Side-chain changes in a nanobody against a bacterial M23 peptidase

The most distinctive residue at this site is a small one: a loop alanine of the target, a bacterial peptidase M23, which the starting nanobody (VHH) approaches from CDR1, CDR2 and the framework at once. All structures and binding outcomes here are computed, and none is measured.

Target sequence: MRYMTKASLAALTLLPLIAGAHTVKSPFPGTVTATTYYSSGSFHGAVDISSGRCNYWGAETGVVGSVFWDVTIRKTGVYCNGTGSGTQNEAKHVWASGWTFRQWHFIKTADSYDRTCDRCQVGNEGATGNSTGPHAHLQQDKAGTNDTSWYNGYTTKGEAVDRSETVGVLD

Starting nanobody: QVQLQESGGGLVQPGGSLRLSCAASGSIADIFMIGWYRQPPGKQREWVATILKSGRLYYADSVKGRFAISRDNAKNTVYLQMNDLKPEDTAVYYCNAINRDFDSWGQGTQVTVSS

In silico complex, binder last:
Amino acid sequence: MRYMTKASLAALTLLPLIAGAHTVKSPFPGTVTATTYYSSGSFHGAVDISSGRCNYWGAETGVVGSVFWDVTIRKTGVYCNGTGSGTQNEAKHVWASGWTFRQWHFIKTADSYDRTCDRCQVGNEGATGNSTGPHAHLQQDKAGTNDTSWYNGYTTKGEAVDRSETVGVLD
Amino acid sequence: QVQLQESGGGLVQPGGSLRLSCAASGSIADIFMIGWYRQPPGKQREWVATILKSGRLYYADSVKGRFAISRDNAKNTVYLQMNDLKPEDTAVYYCNAINRDFDSWGQGTQVTVSS
Repeated sequence: MRYMTKASLAALTLLPLIAGAHTVKSPFPGTVTATTYYSSGSFHGAVDISSGRCNYWGAETGVVGSVFWDVTIRKTGVYCNGTGSGTQNEAKHVWASGWTFRQWHFIKTADSYDRTCDRCQVGNEGATGNSTGPHAHLQQDKAGTNDTSWYNGYTTKGEAVDRSETVGVLD
Repeated sequence: QVQLQESGGGLVQPGGSLRLSCAASGSIADIFMIGWYRQPPGKQREWVATILKSGRLYYADSVKGRFAISRDNAKNTVYLQMNDLKPEDTAVYYCNAINRDFDSWGQGTQVTVSS
């Protein structure tokens, strides 16, 4: 008997991989500090991962089926400790169907990065934008509406992760 | 950041046609992706059609062959021609523009298809 679990694909019986599906792994070693809700109970709708150590950020690139991928640098300062404000640095993937996957808060540590190199560095863990401390914020929206289904069953608050750990699947 | 305003919605009988317009506050020539979305009553917003800067077009299966997206860069406007309308096309229609540094939504226009 087969069924899909974390990091698993259905085999033998025999659903093909759905076009556009993509396994998302943690950008760096850390702890999942929030998922659907903050500790306050306020809605969050994303996966937050923190180490607080300015870890190497291996960003998802070339996400299957996307028609647009880019990294937008809105702050160039180094924020490996403390808080940030304003608009965050963002790595964004967009599908023709209006699905988006976003990675926020990294700091830029080089003048350029290779947009063709999957999971290569775009920067380090940081606090760019409206952030109370260094972390990664990973979020999917479908047609402008937050989607929580991509990480359900894959990760939970308090979990330790590394760059081999699946934190969700984008469909 | 560009601002978007939809127009052209209304009440139409099944089998009828409407043309929606999405007017932008500035140039759309360099906007990577502009799309139409709709929110049926009581449902989540769903994708309808997309036009890329390159001119490539994409359609949801439910509207292929009936709807056509187009753009007029001189008028900073994107259109959705809707033909052979059906009751299930009833929704608020939104346009969306995505570029490197923004993701902008219009306020929507109501389309009602009723016998």

Numbering runs sequentially along each chain, without an antibody scheme. The alanine is target A96, in a strand-and-loop stretch from K92 to G98. Each variant is built on and compared with the best design so far, the incumbent.

1. T50M: a much worse binder, by prediction. Binder T50, in CDR2, hydrogen bonds to the backbone of target A96. Methionine is longer and has no hydroxyl, so it probably loses that bond while crowding the loop. The variant has no reliable pose, so this is an inference from the old contact.

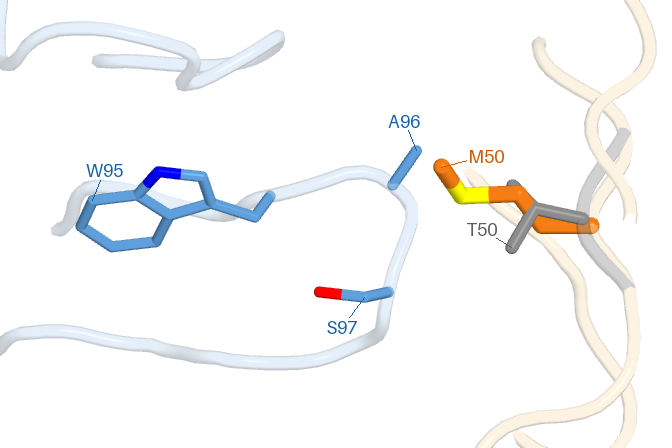
T50M overlaid on the earlier pose near target W95, A96 and S97, with the old side chain gray, the new one orange and target residues blue. Here and below, any dashes link polar atoms that lie close in one sampled model; only those that persist from model to model count as bonds in the text.

2. Our model estimates that N99V sharply diminishes binding. Binder N99, in CDR3, makes a backbone hydrogen bond to target K92. Valine keeps the same backbone atoms, so that contact alone doesn't explain the failure to dock convincingly. Its branched side chain may favor a different loop shape.

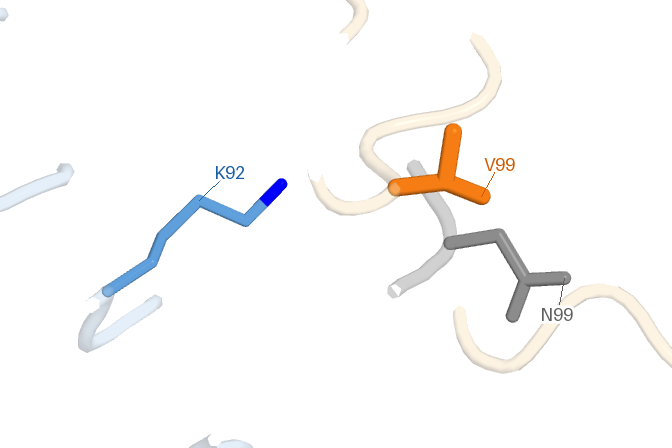
N99V superimposed on the earlier pose, with target K92.

3. The short version for Y58W: likely worse binding. Binder Y58, in CDR2, rests against target A96. Tryptophan is also aromatic, but its larger double ring may fit poorly here, and no trustworthy pose emerges.

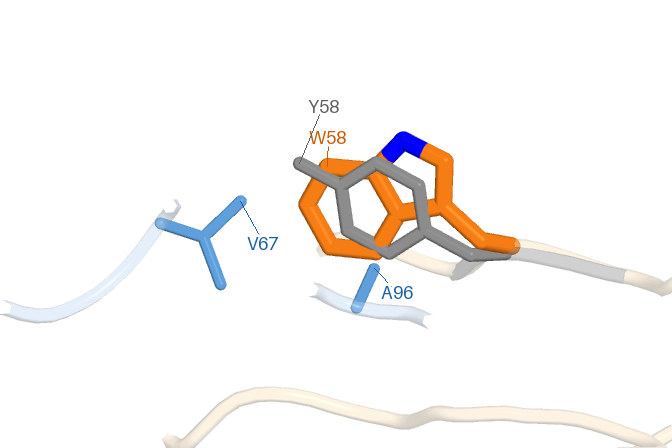
Y58W placed on the earlier pose beside target V67 and A96.

4. Once Y58D is made, the predicted interaction is severely undermined. Aspartate replaces the binder's broad ring with a short, charged group, plausibly a poor cover for the methyl of target A96. Its placement is uncertain.

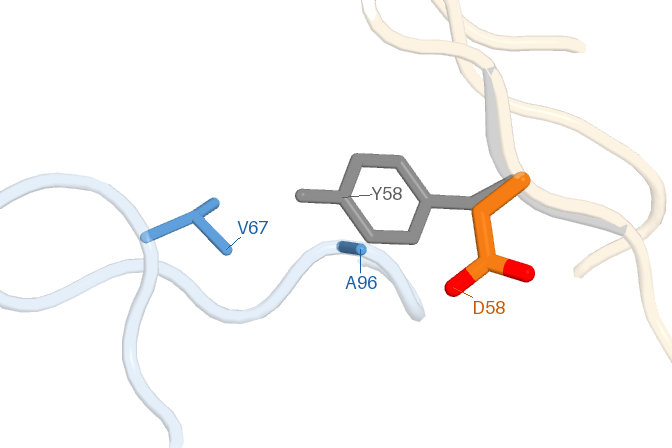
Y58D overlaid on the earlier pose, with target V67 and A96.

5. Y58F: a worse binder in the model. Phenylalanine keeps the ring that meets target A96 and drops only the hydroxyl, yet the pose becomes unreliable. The hydroxyl has no identified partner on the target, so the contacts leave this unexplained. Both aromatic substitutes cost less than aspartate, suggesting that a ring preserves part of what tyrosine offers.

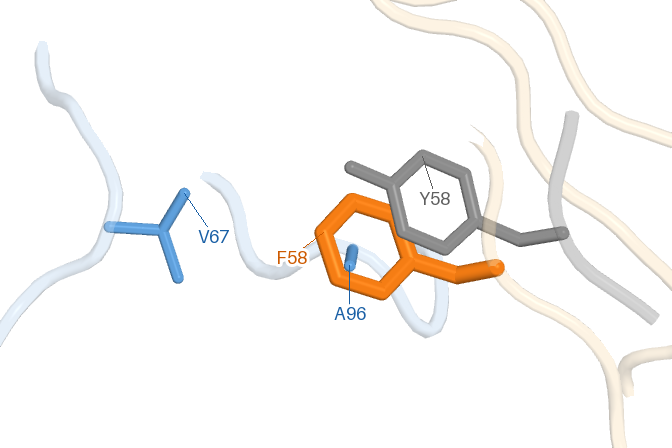
Y58F near target V67 and A96.

6. We estimate that I98L greatly diminishes binding. Binder I98, in CDR3, packs against V94 on a target strand. Leucine is similarly sized and hydrophobic but branches farther from the backbone. With no dependable pose to inspect, my guess is that exact shape matters at this contact.

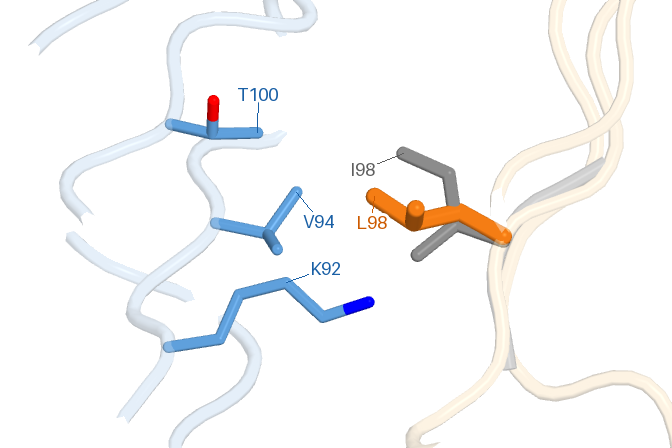
I98L set on the earlier pose among target K92, V94 and T100.

7. The short version for M33W: likely much better binding. Binder M33, in CDR1, touches target V94 and A96. Tryptophan keeps V94, extends over target S97 and G98, and hydrogen bonds to the backbone at W95 and A96. A rigid ring with an NH donor seems well suited to a stretch whose small side chains leave the backbone accessible.

The neighbors adjust too. Binder Y37 trades packing on target G98 for a hydrogen bond to the S97 backbone, binder I98 picks up target G98, and binder D103 gains a salt bridge to target K92. M33W is carried forward into a new incumbent.

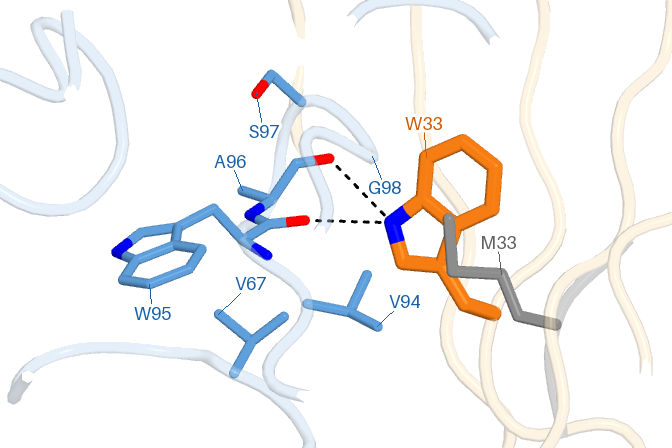
M33W with target V67 and the stretch from V94 to G98.

8. Once T50F is made, the modelled interaction is badly undermined. The incumbent's T50 still hydrogen bonds to the backbone of target A96. A phenyl ring cannot supply that bond and probably needs more room than is available. The variant finds no convincing pose.

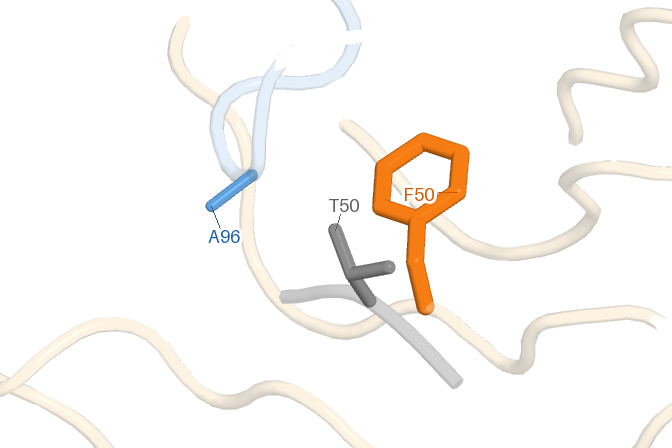
T50F next to target A96.

9. T50I: a far worse binder, as computed. Isoleucine keeps threonine's branching and is only modestly larger, yet it also fails to settle on the target. All three replacements at binder position 50 lack the hydroxyl, which points to the bond with target A96. All three are also bigger, so crowding remains a possible cause.

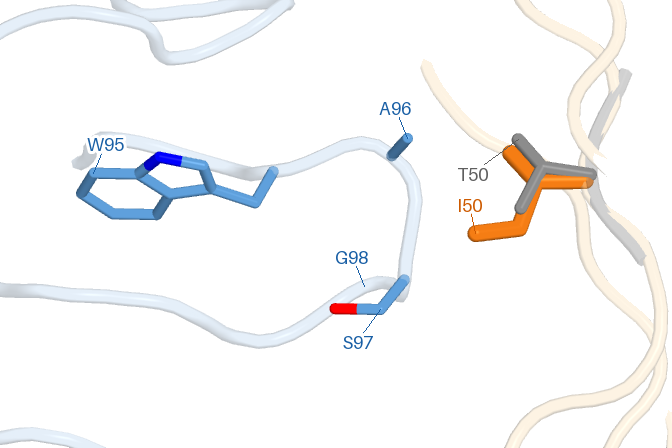
T50I superimposed on the earlier pose near target W95, A96, S97 and G98.

10. Our model estimates that F32E boosts binding. Binder F32, in CDR1, lies against target F68, and glutamate keeps that contact without adding a hydrogen bond or salt bridge. The contacts don't account for the gain. Perhaps the position is partly exposed, letting glutamate's methylenes touch the ring while its charge stays in water. F32E joins M33W in the incumbent.

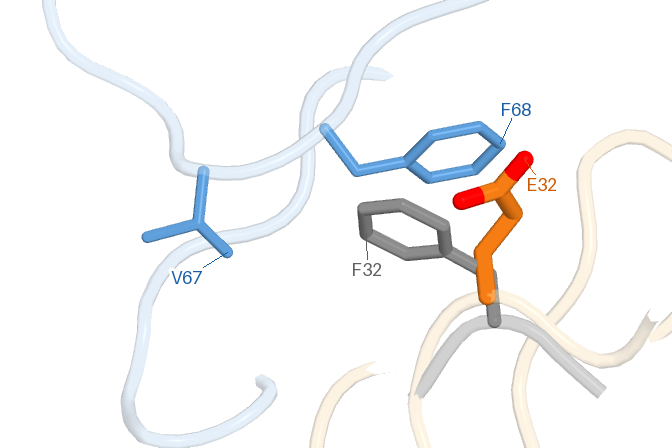
F32E beside target V67 and F68.

11. The short version for W33M: likely much worse binding. This restores the binder's original methionine while keeping E32. It touches target V94, W95 and A96 but gives up tryptophan's backbone hydrogen bonds and its reach to S97 and G98. Binder Y37 loses its bond to target S97 and returns to packing on G98. Binder R45 swaps packing on target A143 for a hydrogen bond to its backbone, which evidently doesn't compensate. The predicted advantage of tryptophan therefore holds with either residue at position 32.

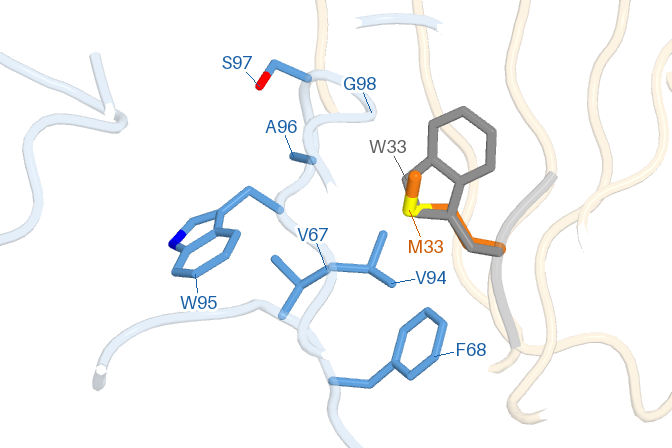
W33M with target V67, F68 and V94 through G98.

12. Once Y58R is made, the predicted interaction is greatly weakened. In the current incumbent, binder Y58 covers both target V67 and A96. Arginine keeps only A96, the nanobody shifts, and binder F102 loses a backbone hydrogen bond to target K92. A flexible, charged chain seems a poor substitute for a ring spanning two nonpolar residues.

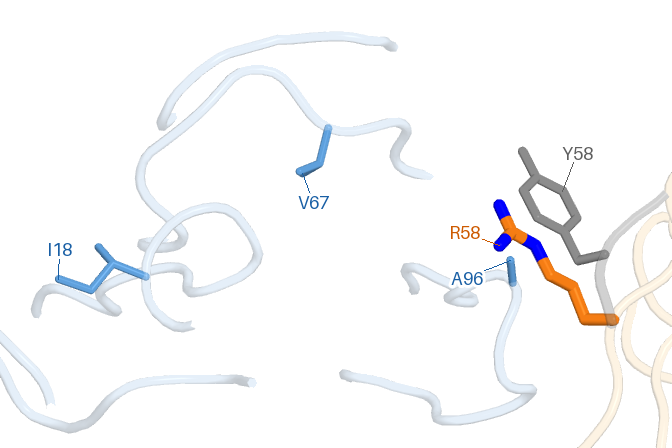
Y58R near target I18, V67 and A96.

13. Y58I: a much worse binder, according to the model. Isoleucine should be chemically compatible with target V67 and A96, but it lacks tyrosine's flat face and reach, and it gives no credible pose. Hydrophobicity alone appears insufficient at binder position 58.

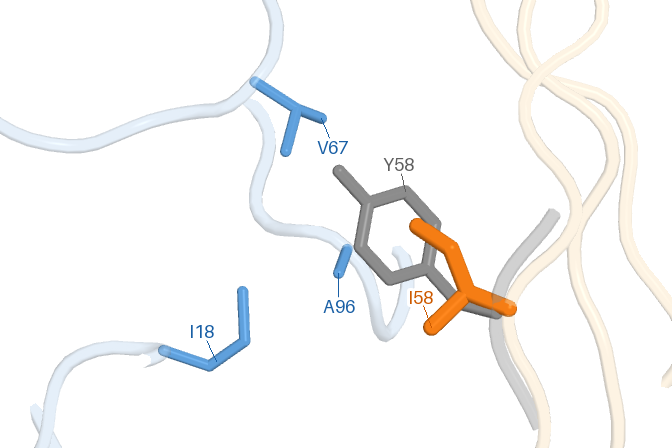
Y58I placed on the earlier pose, with target I18, V67 and A96.

14. We estimate that W33E steeply diminishes binding. Binder W33 packs across target V94, S97 and G98 and bonds to the nearby backbone. Glutamate offers neither the broad surface nor the NH donor, and it may bring a charge close to backbone carbonyls. The pose is too uncertain to confirm this, but the residue that helps at position 32 fares very differently next door.

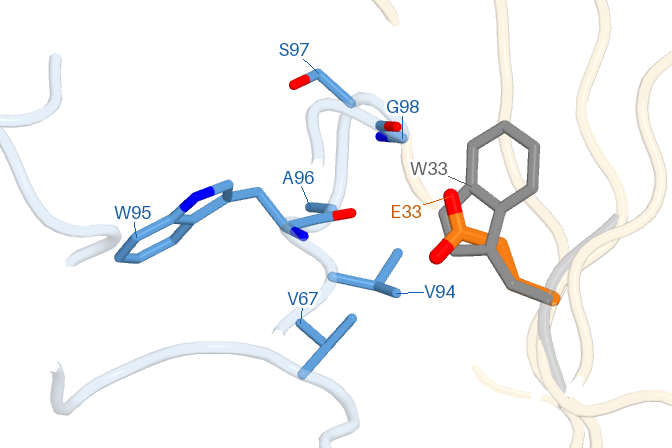
W33E overlaid on the earlier pose by target V67 and V94 through G98.

15. The short version for I98T: likely far worse binding. Binder I98 now packs on target V94 and G98. Threonine branches in the same place but is shorter and polar, and the model cannot dock the variant reliably. Taken with leucine, this suggests that the spot needs both isoleucine's shape and its nonpolar bulk.

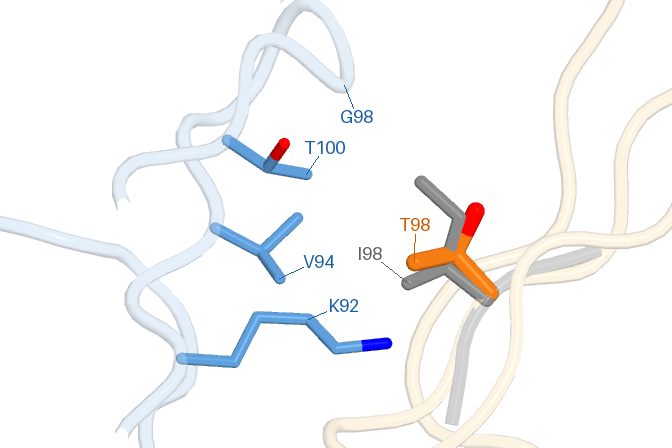
I98T set on the earlier pose among target K92, V94, G98 and T100.

The best design overall is F32E/M33W, predicted to bind far better than the start, with a confidently modelled interface.

Final sequence: QVQLQESGGGLVQPGGSLRLSCAASGSIADIEWIGWYRQPPGKQREWVATILKSGRLYYADSVKGRFAISRDNAKNTVYLQMNDLKPEDTAVYYCNAINRDFDSWGQGTQVTVSS

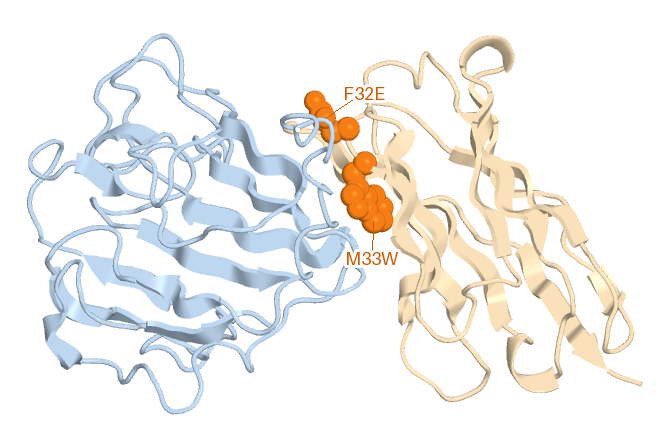
The whole final complex, with the target pale blue, the binder pale orange and the changed side chains at positions 32 and 33 as orange spheres.

So what does this target want? The predictions favor a binder that covers the target's V94 to G98 stretch while hydrogen bonding to its backbone. On the binder, that means tryptophan at 33 for both jobs, a small hydroxyl-bearing threonine at 50 for target A96, isoleucine at 98 against target V94 and G98, and tyrosine at 58 across target V67 and A96. They also favor asparagine over valine at binder 99 and glutamate over phenylalanine at 32, for less clear reasons.

Around this core, binder R100 contacts target D70, T72 and K92, binder D103 pairs with target R102, and framework residues Y37, R45, W47 and W105 meet the target loops at A96, S97, A143 and G144. These binder positions are untested, so their preferences remain open.

The predictions argue against charge at binder 33 or 58, larger nonpolar side chains at 50, and trusting a swap because it looks conservative: even Y58F and I98L are expected to weaken binding.